Nanobody mutants against a PIN domain protein

The target is a PIN domain-containing protein from Streptosporangiales, possibly one domain of a longer chain. The site combines a helix, a glycine-rich loop near the N-terminus and a short C-terminal strand.

Target sequence: MGRGGHEGHEGDGGGAPPGTDGQGRRVMEGCVLDTGALIALERRGKQQYLTALLRELGREGEIIVSAGSLAEAWRGTPRQAALAMLLRRPSTQVVEITVPVAKAIGVFLGLRQDGDDLVDAHVVMLARRHHVPVITTDPSDLRALDPKLTVLQI

Starting nanobody (VHH) sequence: EVQLVESGGGLVQAGGFLRLSCELRGSTFSTAIDAWFRQAPGKEREFVAGMNGDTFYPEFVKGRFTISRDNAKSTVYLQMSSLKPEDTAIYFCARLEIRRVGGRALLIYYWGRGTQVTVSS

In silico complex, binder last:
């Protein structure tokens, strides 16, 4: 994943920032969904938009979810049928927070405090490892951890 | 290369109508997801309408807005009616083109600079 025809570092990735130059283009070969994106599947319209986008991500590992993001989002209610369907797709990889991953998160966070979230750190690390954007409803906390993070804001 | 140019925003009284336009300059594709998003001052960008053959809307739209496309004019529209002061925002069009190359999905995302809509009470 994350291989192929990238043209080097072609500017900052992600969706258009509000109130700035909105003209842009991004080429993405998979994605990480953060907690906000998972919750967005409970909202009519956003569910349909996300489903249309994610339909084309059919290969294993093209949709990446931190187990932490899943824990933050999952409640087991009927409103979460679309999320449950997403988790069953072969293309969806939920990445566990094992002891080695937990240690890596700790090192990534270092001395950071207040406002930092281990789940956001894991999301950023997954996006970096796989060279894919994060689909998110609010990029601000992710950008605080990595100002150069490629995001697609929905 | 695709450029998205929004127009049609402006000042309108509550209950009024506006039609936003998004010209797709340089488009060579028929397969895409077109969408409108909006952002009010101090708020997060939010999804307003989308289409890929079918149309889809969040609950707050409740039939007041309609997305459409005129392929002959390479233009995507947002027809807005029963406008409320809460609809005041910068409206952005976006286009997501999807291609599979060598077993990988390439997602190409374009967006415009936005057009201001202000609804007075």
């Amino acid at each position: 994943m994350g291989r192929g025809g990238h043209e080097g570092h072609e500017g900052d990735g992600g969706g258009a920032p509000p109130g700035t130059d909105g003209q842009g283009r991004r080429v993405m070969e998979g994605c990480v969904l953060d907690t906000g994106a998972l919750i967005a599947l409970e909202r009519r319209g956003k569910q349909q938009y996300l489903t249309a986008l994610l339909r084309e991500l059919g290969r294993e590992g093209e949709i990446i979810v931190s187990a932490g993001s899943l824990a933050e989002a999952w409640r087991g209610t009927p409103r979460q049928a679309a999320l449950a369907m997403l988790l069953r797709r072969p293309s969806t990889q939920v990445v566990e927070i094992t002891v080695p991953v937990a240690k890596a998160i700790g090192v990534f966070l270092g001395l950071r405090q207040d406002g930092d979230d281990l789940v956001d750190a894991h999301v950023v690390m997954l996006a970096r490892r796989h060279h894919v954007p994060v689909i998110t409803t609010d990029p601000s906390d992710l950008r605080a951890l990595d100002p150069k993070l490629t995001v697609l804001q929905i | 290369e695709v450029q998205l140019v929004e127009s049609g925003g402006g000042l309108v009284q509550a209950g009024g109508f506006l039609r936003l336009s998004c010209e797709l300059r340089g488009s060579t594709f028929s397969t895409a997801i077109d969408a409108w998003f909006r952002q009010a001052p101090g708020k997060e960008r939010e999804f307003v309408a989308g289409m890929n053959g079918d149309t889809f809307y969040p609950e707050f739209v409740k039939g007041r807005f309609t997305i459409s496309r005129d392929n002959a004019k390479s233009t995507v529209y947002l027809q807005m009616s029963s406008l409320k002061p809460e609809d005041t925002a910068i409206y952005f069009c976006a286009r997501l083109e999807i291609r599979r190359v060598g077993g990988r999905a390439l997602l190409i995302y374009y967006w415009g600079r936005g057009t201001q809509v202000t609804v007075s009470s």

Numbering runs sequentially along each chain, not by an antibody scheme. All structures and binding effects here are computed rather than measured, so they may be mistaken.

Initially, the binder's CDR1, CDR2 and framework gather around the target's helical Y49, while CDR3 lies along target residues R25 to E29. Each mutant is made from the running best and compared with it. Mutated residues are the binder's, and the partners they touch are the target's.

1. Y57 in CDR2 only grazes R44, G45 and Q48. How would you characterise the impact of Y57K on the bound state? Prediction: it is greatly destabilised. No reliable pose emerges, and such light contacts do not explain the loss. The tyrosine may support the binder's own structure.

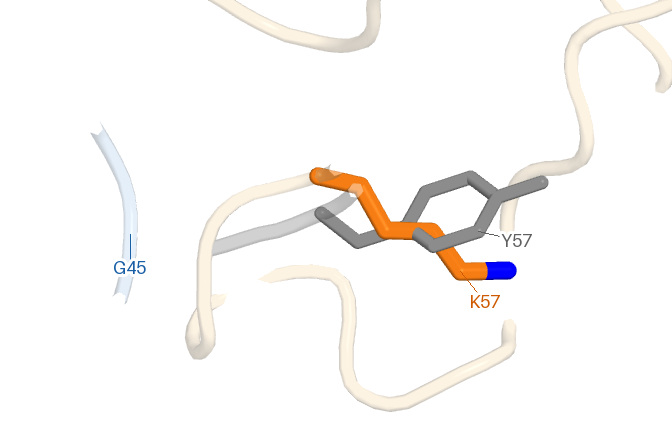
Y57K near target G45, with the old side chain gray, the new one orange and target residues blue. In every panel, a dashed line is a polar contact in that particular model; only those that persist from model to model count as bonds in the text.

2. G53 in CDR2 and V101 in CDR3 have no steady partners, while CDR3's L106 rests on V27 and E29. Is binding worse or better with G53T, V101T and L106F? Prediction: worse. The mutant has no dependable pose, and none of the three mutations can be singled out.

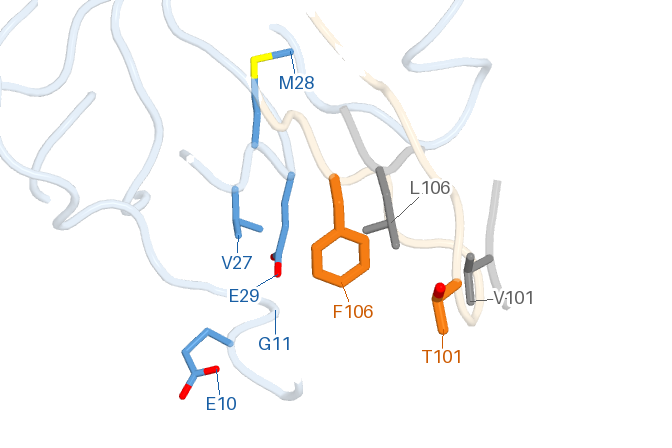
L106F and V101T, with target V27, M28 and E29.

3. F56 in CDR2 lies against Q48 and Y49. In CDR3, R100 sits near the like-charged R59, and Y109 touches L152 and shares a backbone hydrogen bond with R26. Weaker or stronger: the binder with F56Q, R100V and Y109R? Prediction: much weaker. No convincing pose is found. Losing two aromatic rings may outweigh any relief of charge repulsion.

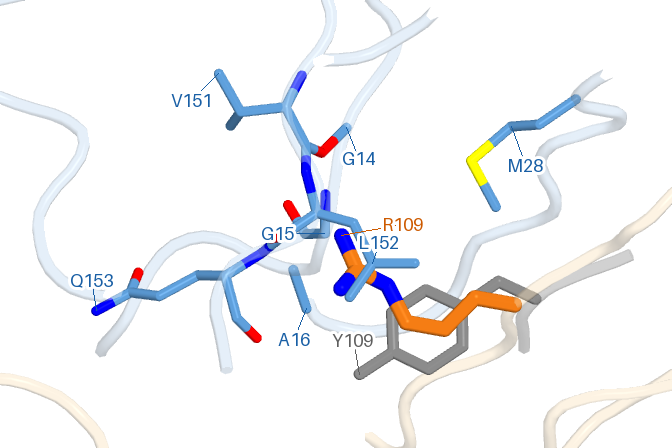
Y109R overlaid on the earlier pose, with target M28, V151, L152 and Q153.

4. I108 in CDR3 leans on R25 and V27. Does I108Y strengthen the binder's hold on the target? Prediction: yes, it strengthens binding. The pose shifts and Y108 settles against Q23 and G24, perhaps because a flat ring suits the exposed backbone around a glycine. Binder L96 leaves L53, binder L106 leaves E29, and binder L107 loses its backbone bond to M28. This mutant becomes the running best.

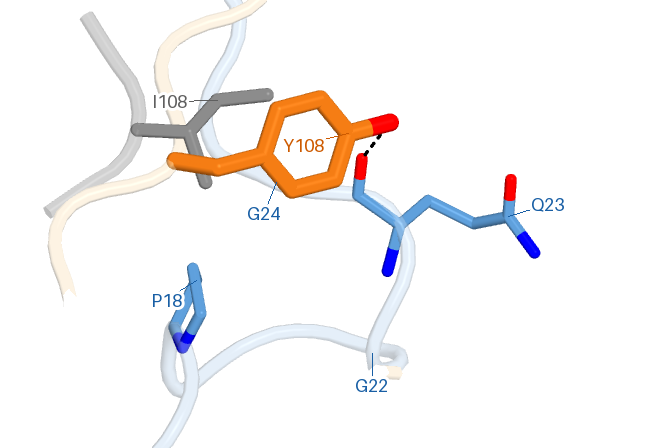
I108Y with the old binder overlaid on the new pose, near target Q23 and G24.

5. I33 in CDR1 now nestles against Y49, A52 and L53. Does I33V damage the interface? Prediction: yes, binding likely suffers badly. No reliable pose remains. Valine is one carbon smaller and may underfill this hydrophobic patch in the current arrangement.

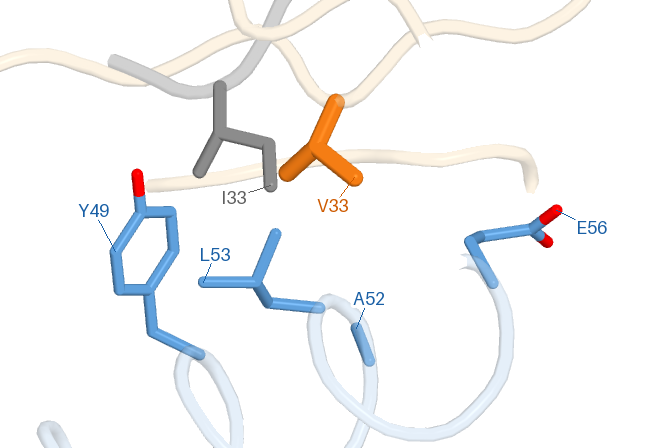
I33V, with target Y49, A52, L53 and E56.

6. L106 now lies against R26. Is this binder improved by L106R? Prediction: it appears not; binding worsens sharply. The model gives no trustworthy pose. A positive charge beside the target's R25 and R26 could be repelled.

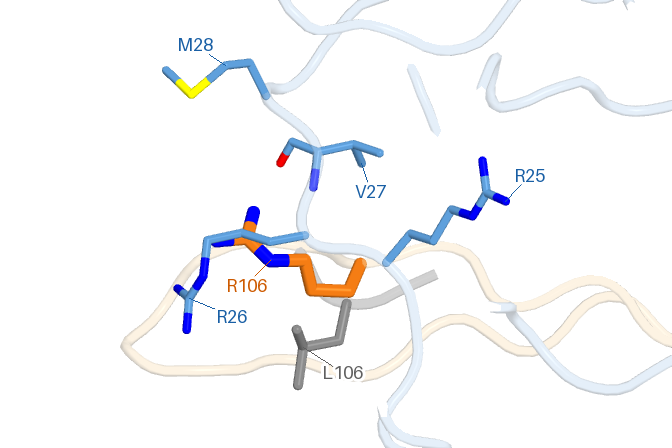
L106R overlaid on the earlier pose, with target R25 to M28.

7. In CDR3, Y108 covers Q23 and G24, Y109 touches L152 and hydrogen-bonds to the Q153 backbone, and Y110 brushes G14. What do Y108F, Y109T and Y110F do to the bound state? Prediction: it is strongly destabilised. No clear pose results. Threonine may be too short to reach Q153, though the two phenylalanines could also contribute.

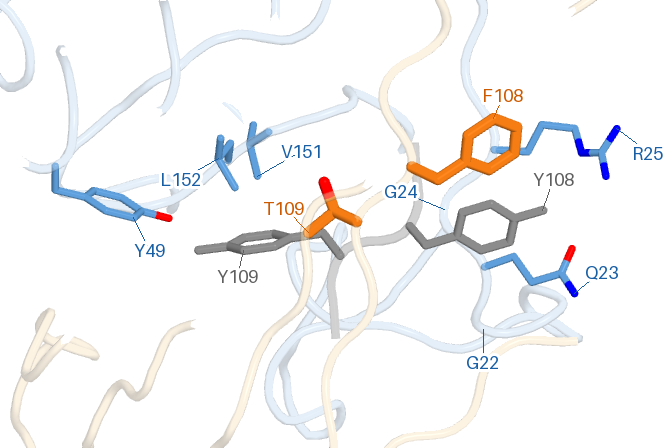
Y109T and Y108F, with target Q23, G24, V151 and L152.

8. L107 in CDR3 contacts V27 and L152, and its backbone bonds to that of R25. Is binding worse or better with L107W? Prediction: far worse. W107 keeps both packing partners, adds E56 and L57, and moves its backbone bond to V27. Binder Y108 gains R26, but binder F37 leaves Y49 and binder R100 loses a hydrogen bond to the E56 backbone. The bulky ring probably gains its contacts by displacing the rest of the binder.

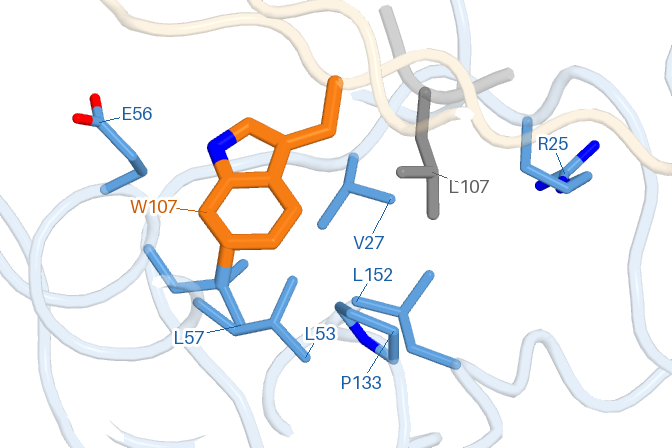
L107W, with target V27, E56, L57 and L152.

9. Y57 still only skims R44, G45 and Q48. Weaker or stronger: the binder with Y57V? Prediction: much weaker. There is no dependable pose. Both a charged and a hydrophobic replacement fare poorly, suggesting a role for tyrosine that its target contacts do not reveal.

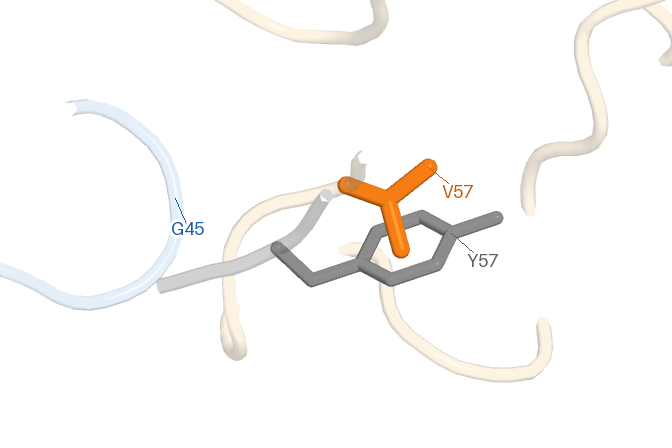
Y57V near target G45.

10. P58 in CDR2 brushes R44 and G45, Y108 rests on Q23 and G24, and Y109 engages L152 and Q153. Do P58A, Y108R and Y109N strengthen the binder's hold? Prediction: no, binding gets weaker. In a shifted pose, A58 grazes G45, R108 has no steady partner, and N109 only skims the strand, without the hydrogen bond. Binder I33 gains E56, but binder R100 loses its salt bridge to that residue. A looser CDR3 is a plausible cause.

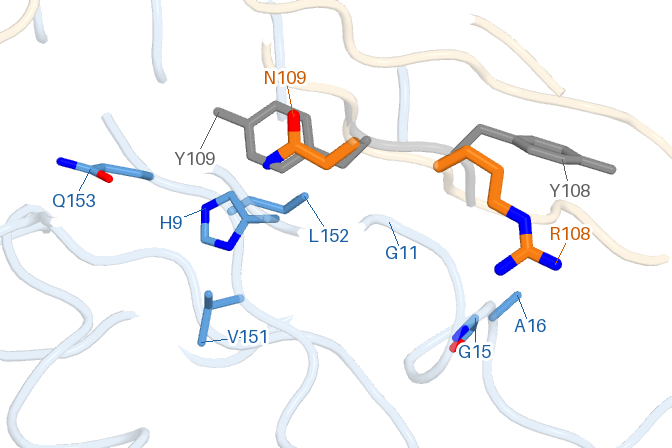
Y109N and Y108R with the old binder overlaid on the new pose, near target V151, L152 and Q153.

11. A35 in CDR1 sits against Y49. Would you be able to tell whether A35L damages the interface? Prediction: yes, binding likely suffers severely. No credible pose appears. The small alanine probably leaves room for the target's ring, which leucine would crowd.

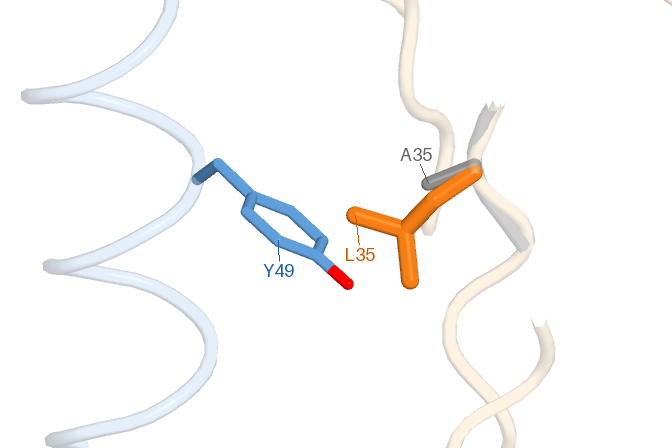
A35L overlaid on the earlier pose, beside target Y49.

12. Y108 lies on Q23 and G24, Y109 holds L152 and Q153, and Y110 just reaches G14. Is this binder improved by Y108L, Y109D and Y110W? Prediction: it appears not; binding is much worse. No reliable pose forms. Aspartate cannot ordinarily donate a hydrogen bond as tyrosine does, but its effect is not isolated here.

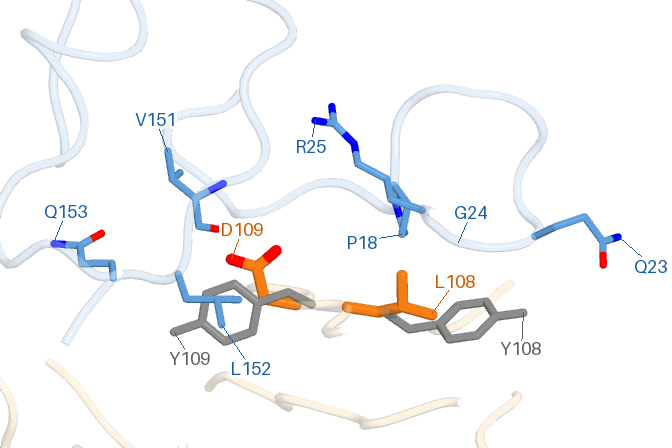
Y109D and Y108L overlaid on the earlier pose, with target Q23, G24, L152 and Q153.

13. T31 in CDR1 grazes E56, F56 spans Q48, Y49 and A52, and Y108 meets Q23 and G24. How do T31I, F56L and Y108F affect the bound state? Prediction: it is heavily destabilised. The pose is unresolved. Both mutants that replace F56 do poorly, hinting that its ring matters, although each carries other mutations.

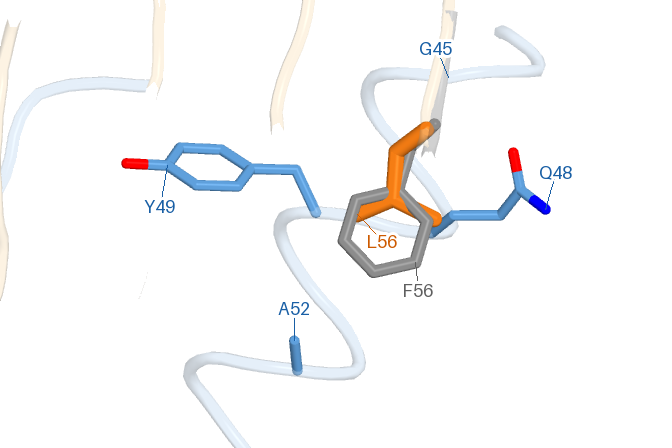
F56L overlaid on the earlier pose, with target Q48, Y49 and A52.

14. I33 contacts Y49, A52 and L53. Is binding worse or better with I33L? Prediction: far worse. L33 keeps all three partners, yet the pose shifts. Binder F56 leaves Y49, and binder R100 loses both its salt bridge and its hydrogen bond to E56. Side-chain shape seems to matter here, since even an isomer disturbs other contacts.

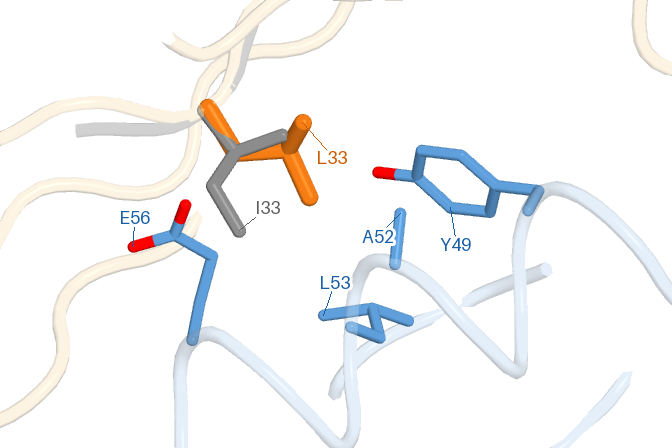
I33L with the old binder overlaid on the new pose, near target Y49, A52 and L53.

15. A105 in CDR3 forms a backbone-to-backbone hydrogen bond with V27. Weaker or stronger: the binder with A105Q? Prediction: much weaker. Q105 loses that bond and merely brushes R26, V27, E56 and L57. As the pose moves, binder L96 regains L53, but binder R100 loses both links to E56. The longer side chain may hold the backbones apart.

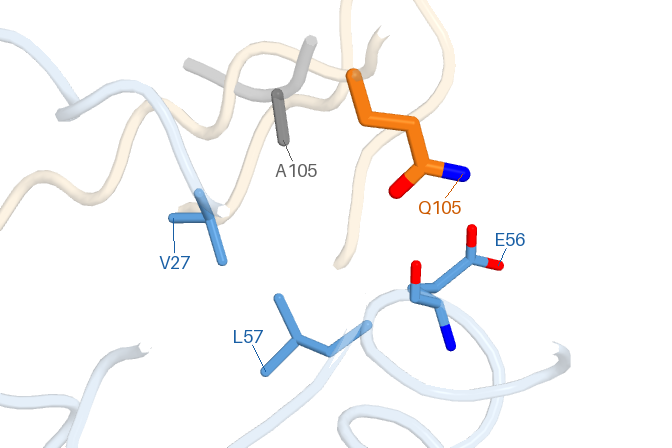
A105Q, with target V27, E56 and L57.

16. I33 sits on Y49, A52 and L53, Y108 on Q23 and G24, and Y109 on L152 with a bond to the Q153 backbone. Do I33V, Y108S and Y109Q strengthen the binder's hold? Prediction: yes, they strengthen binding. In a shifted pose, V33 meets E56 and S108 only grazes the loop. Q109 packs against L152 and Q153 and keeps the hydrogen bond, probably helped by its long, polar side chain.

In the binder's framework, R45 now bonds to the I154 backbone, E46 forms a salt bridge with target R44, and E44 escapes the like-charged target D138. On the other hand, binder R38 nears target R44, binder F37 leaves I154, and binder F47 leaves K46. I33V alone was harmful, so the gain seems to depend on its companions. This mutant becomes the running best.

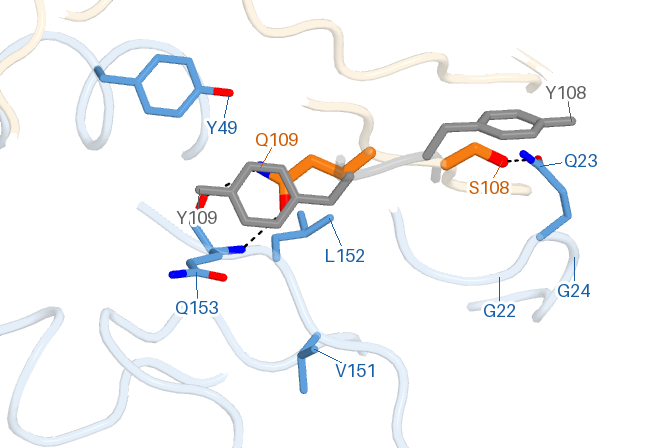
Y109Q and Y108S, with target Q23, G24, L152 and Q153.

17. T31 now has no steady partner, L106 rests on G24 and R25, and S108 skims Q23 and G24. Do T31S, L106R and S108Y damage the interface? Prediction: yes, binding likely suffers. The binder adopts a different pose, with S31 grazing E56, R106 forming a salt bridge with E29, and Y108 lying on H9 and E10. The new charge pair apparently does not repay the rearrangement.

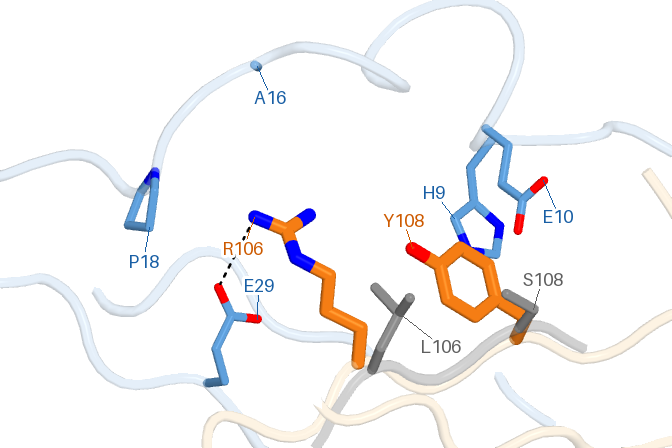
L106R and S108Y with the old binder overlaid on the new pose, near target H9, E10 and E29.

18. V101 brushes R26, L106 lies on G24 and R25, and S108 lightly meets Q23 and G24. Is this binder improved by V101S, L106R and S108Y? Prediction: it appears not; binding worsens. The pose is again different: S101 has no steady partner, R106 rests on E29, and Y108 grazes L152. Every mutant with L106R loses ground, consistent with arginine being unwelcome near the target's R25 and R26.

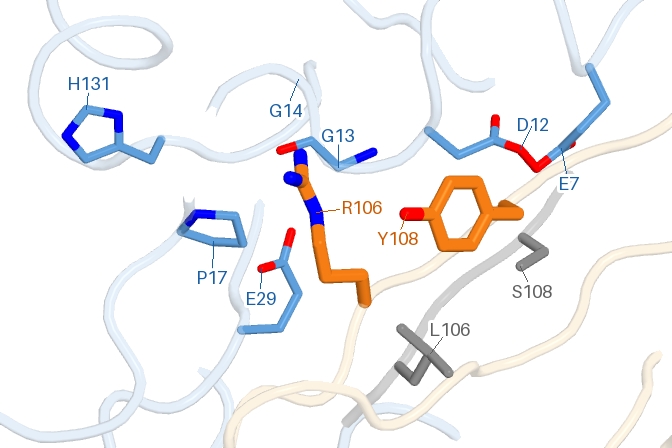
L106R and S108Y with the old binder overlaid on the new pose, near target D12, P17 and E29.

The overall best is mutant 16, which differs from the start by I33V, I108S and Y109Q. It is predicted to bind far better than the starting nanobody, with moderate confidence in the modelled interface.

Final sequence: EVQLVESGGGLVQAGGFLRLSCELRGSTFSTAVDAWFRQAPGKEREFVAGMNGDTFYPEFVKGRFTISRDNAKSTVYLQMSSLKPEDTAIYFCARLEIRRVGGRALLSQYWGRGTQVTVSS

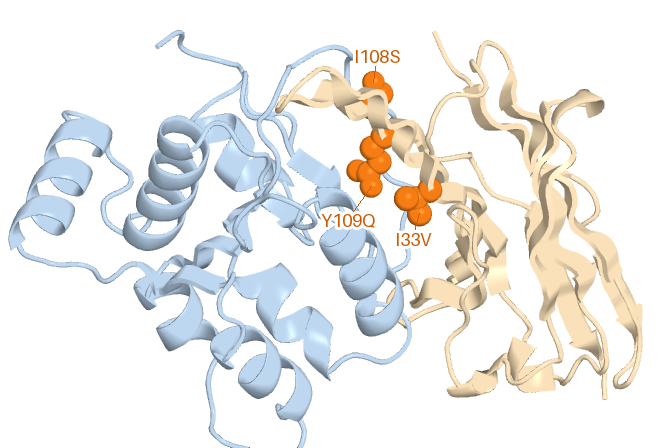
The final complex, with the target pale blue, the binder pale orange and side chains that differ from the start as orange spheres.

What does this target want from a binder? At its helix, the predictions favor a small binder residue at 35 and the aromatic F37 and F47 around target Y49, with binder F56 beside target A52. In CDR3, they favor R100 pairing with target E29 and E56, a small A105 whose backbone bonds to target V27, and leucine at 107 among target V27, L57, P133 and L152. At binder position 109, a side chain that can donate a hydrogen bond to the target's Q153 backbone fits well, as glutamine does.

Binder positions 33 and 108 depend on context: valine and serine are favored together with Q109, while isoleucine and tyrosine suit the earlier pose. The predictions argue against extra bulk at binder positions 35, 105 and 107, against arginine at 106, and against replacing Y57, however light its contacts look.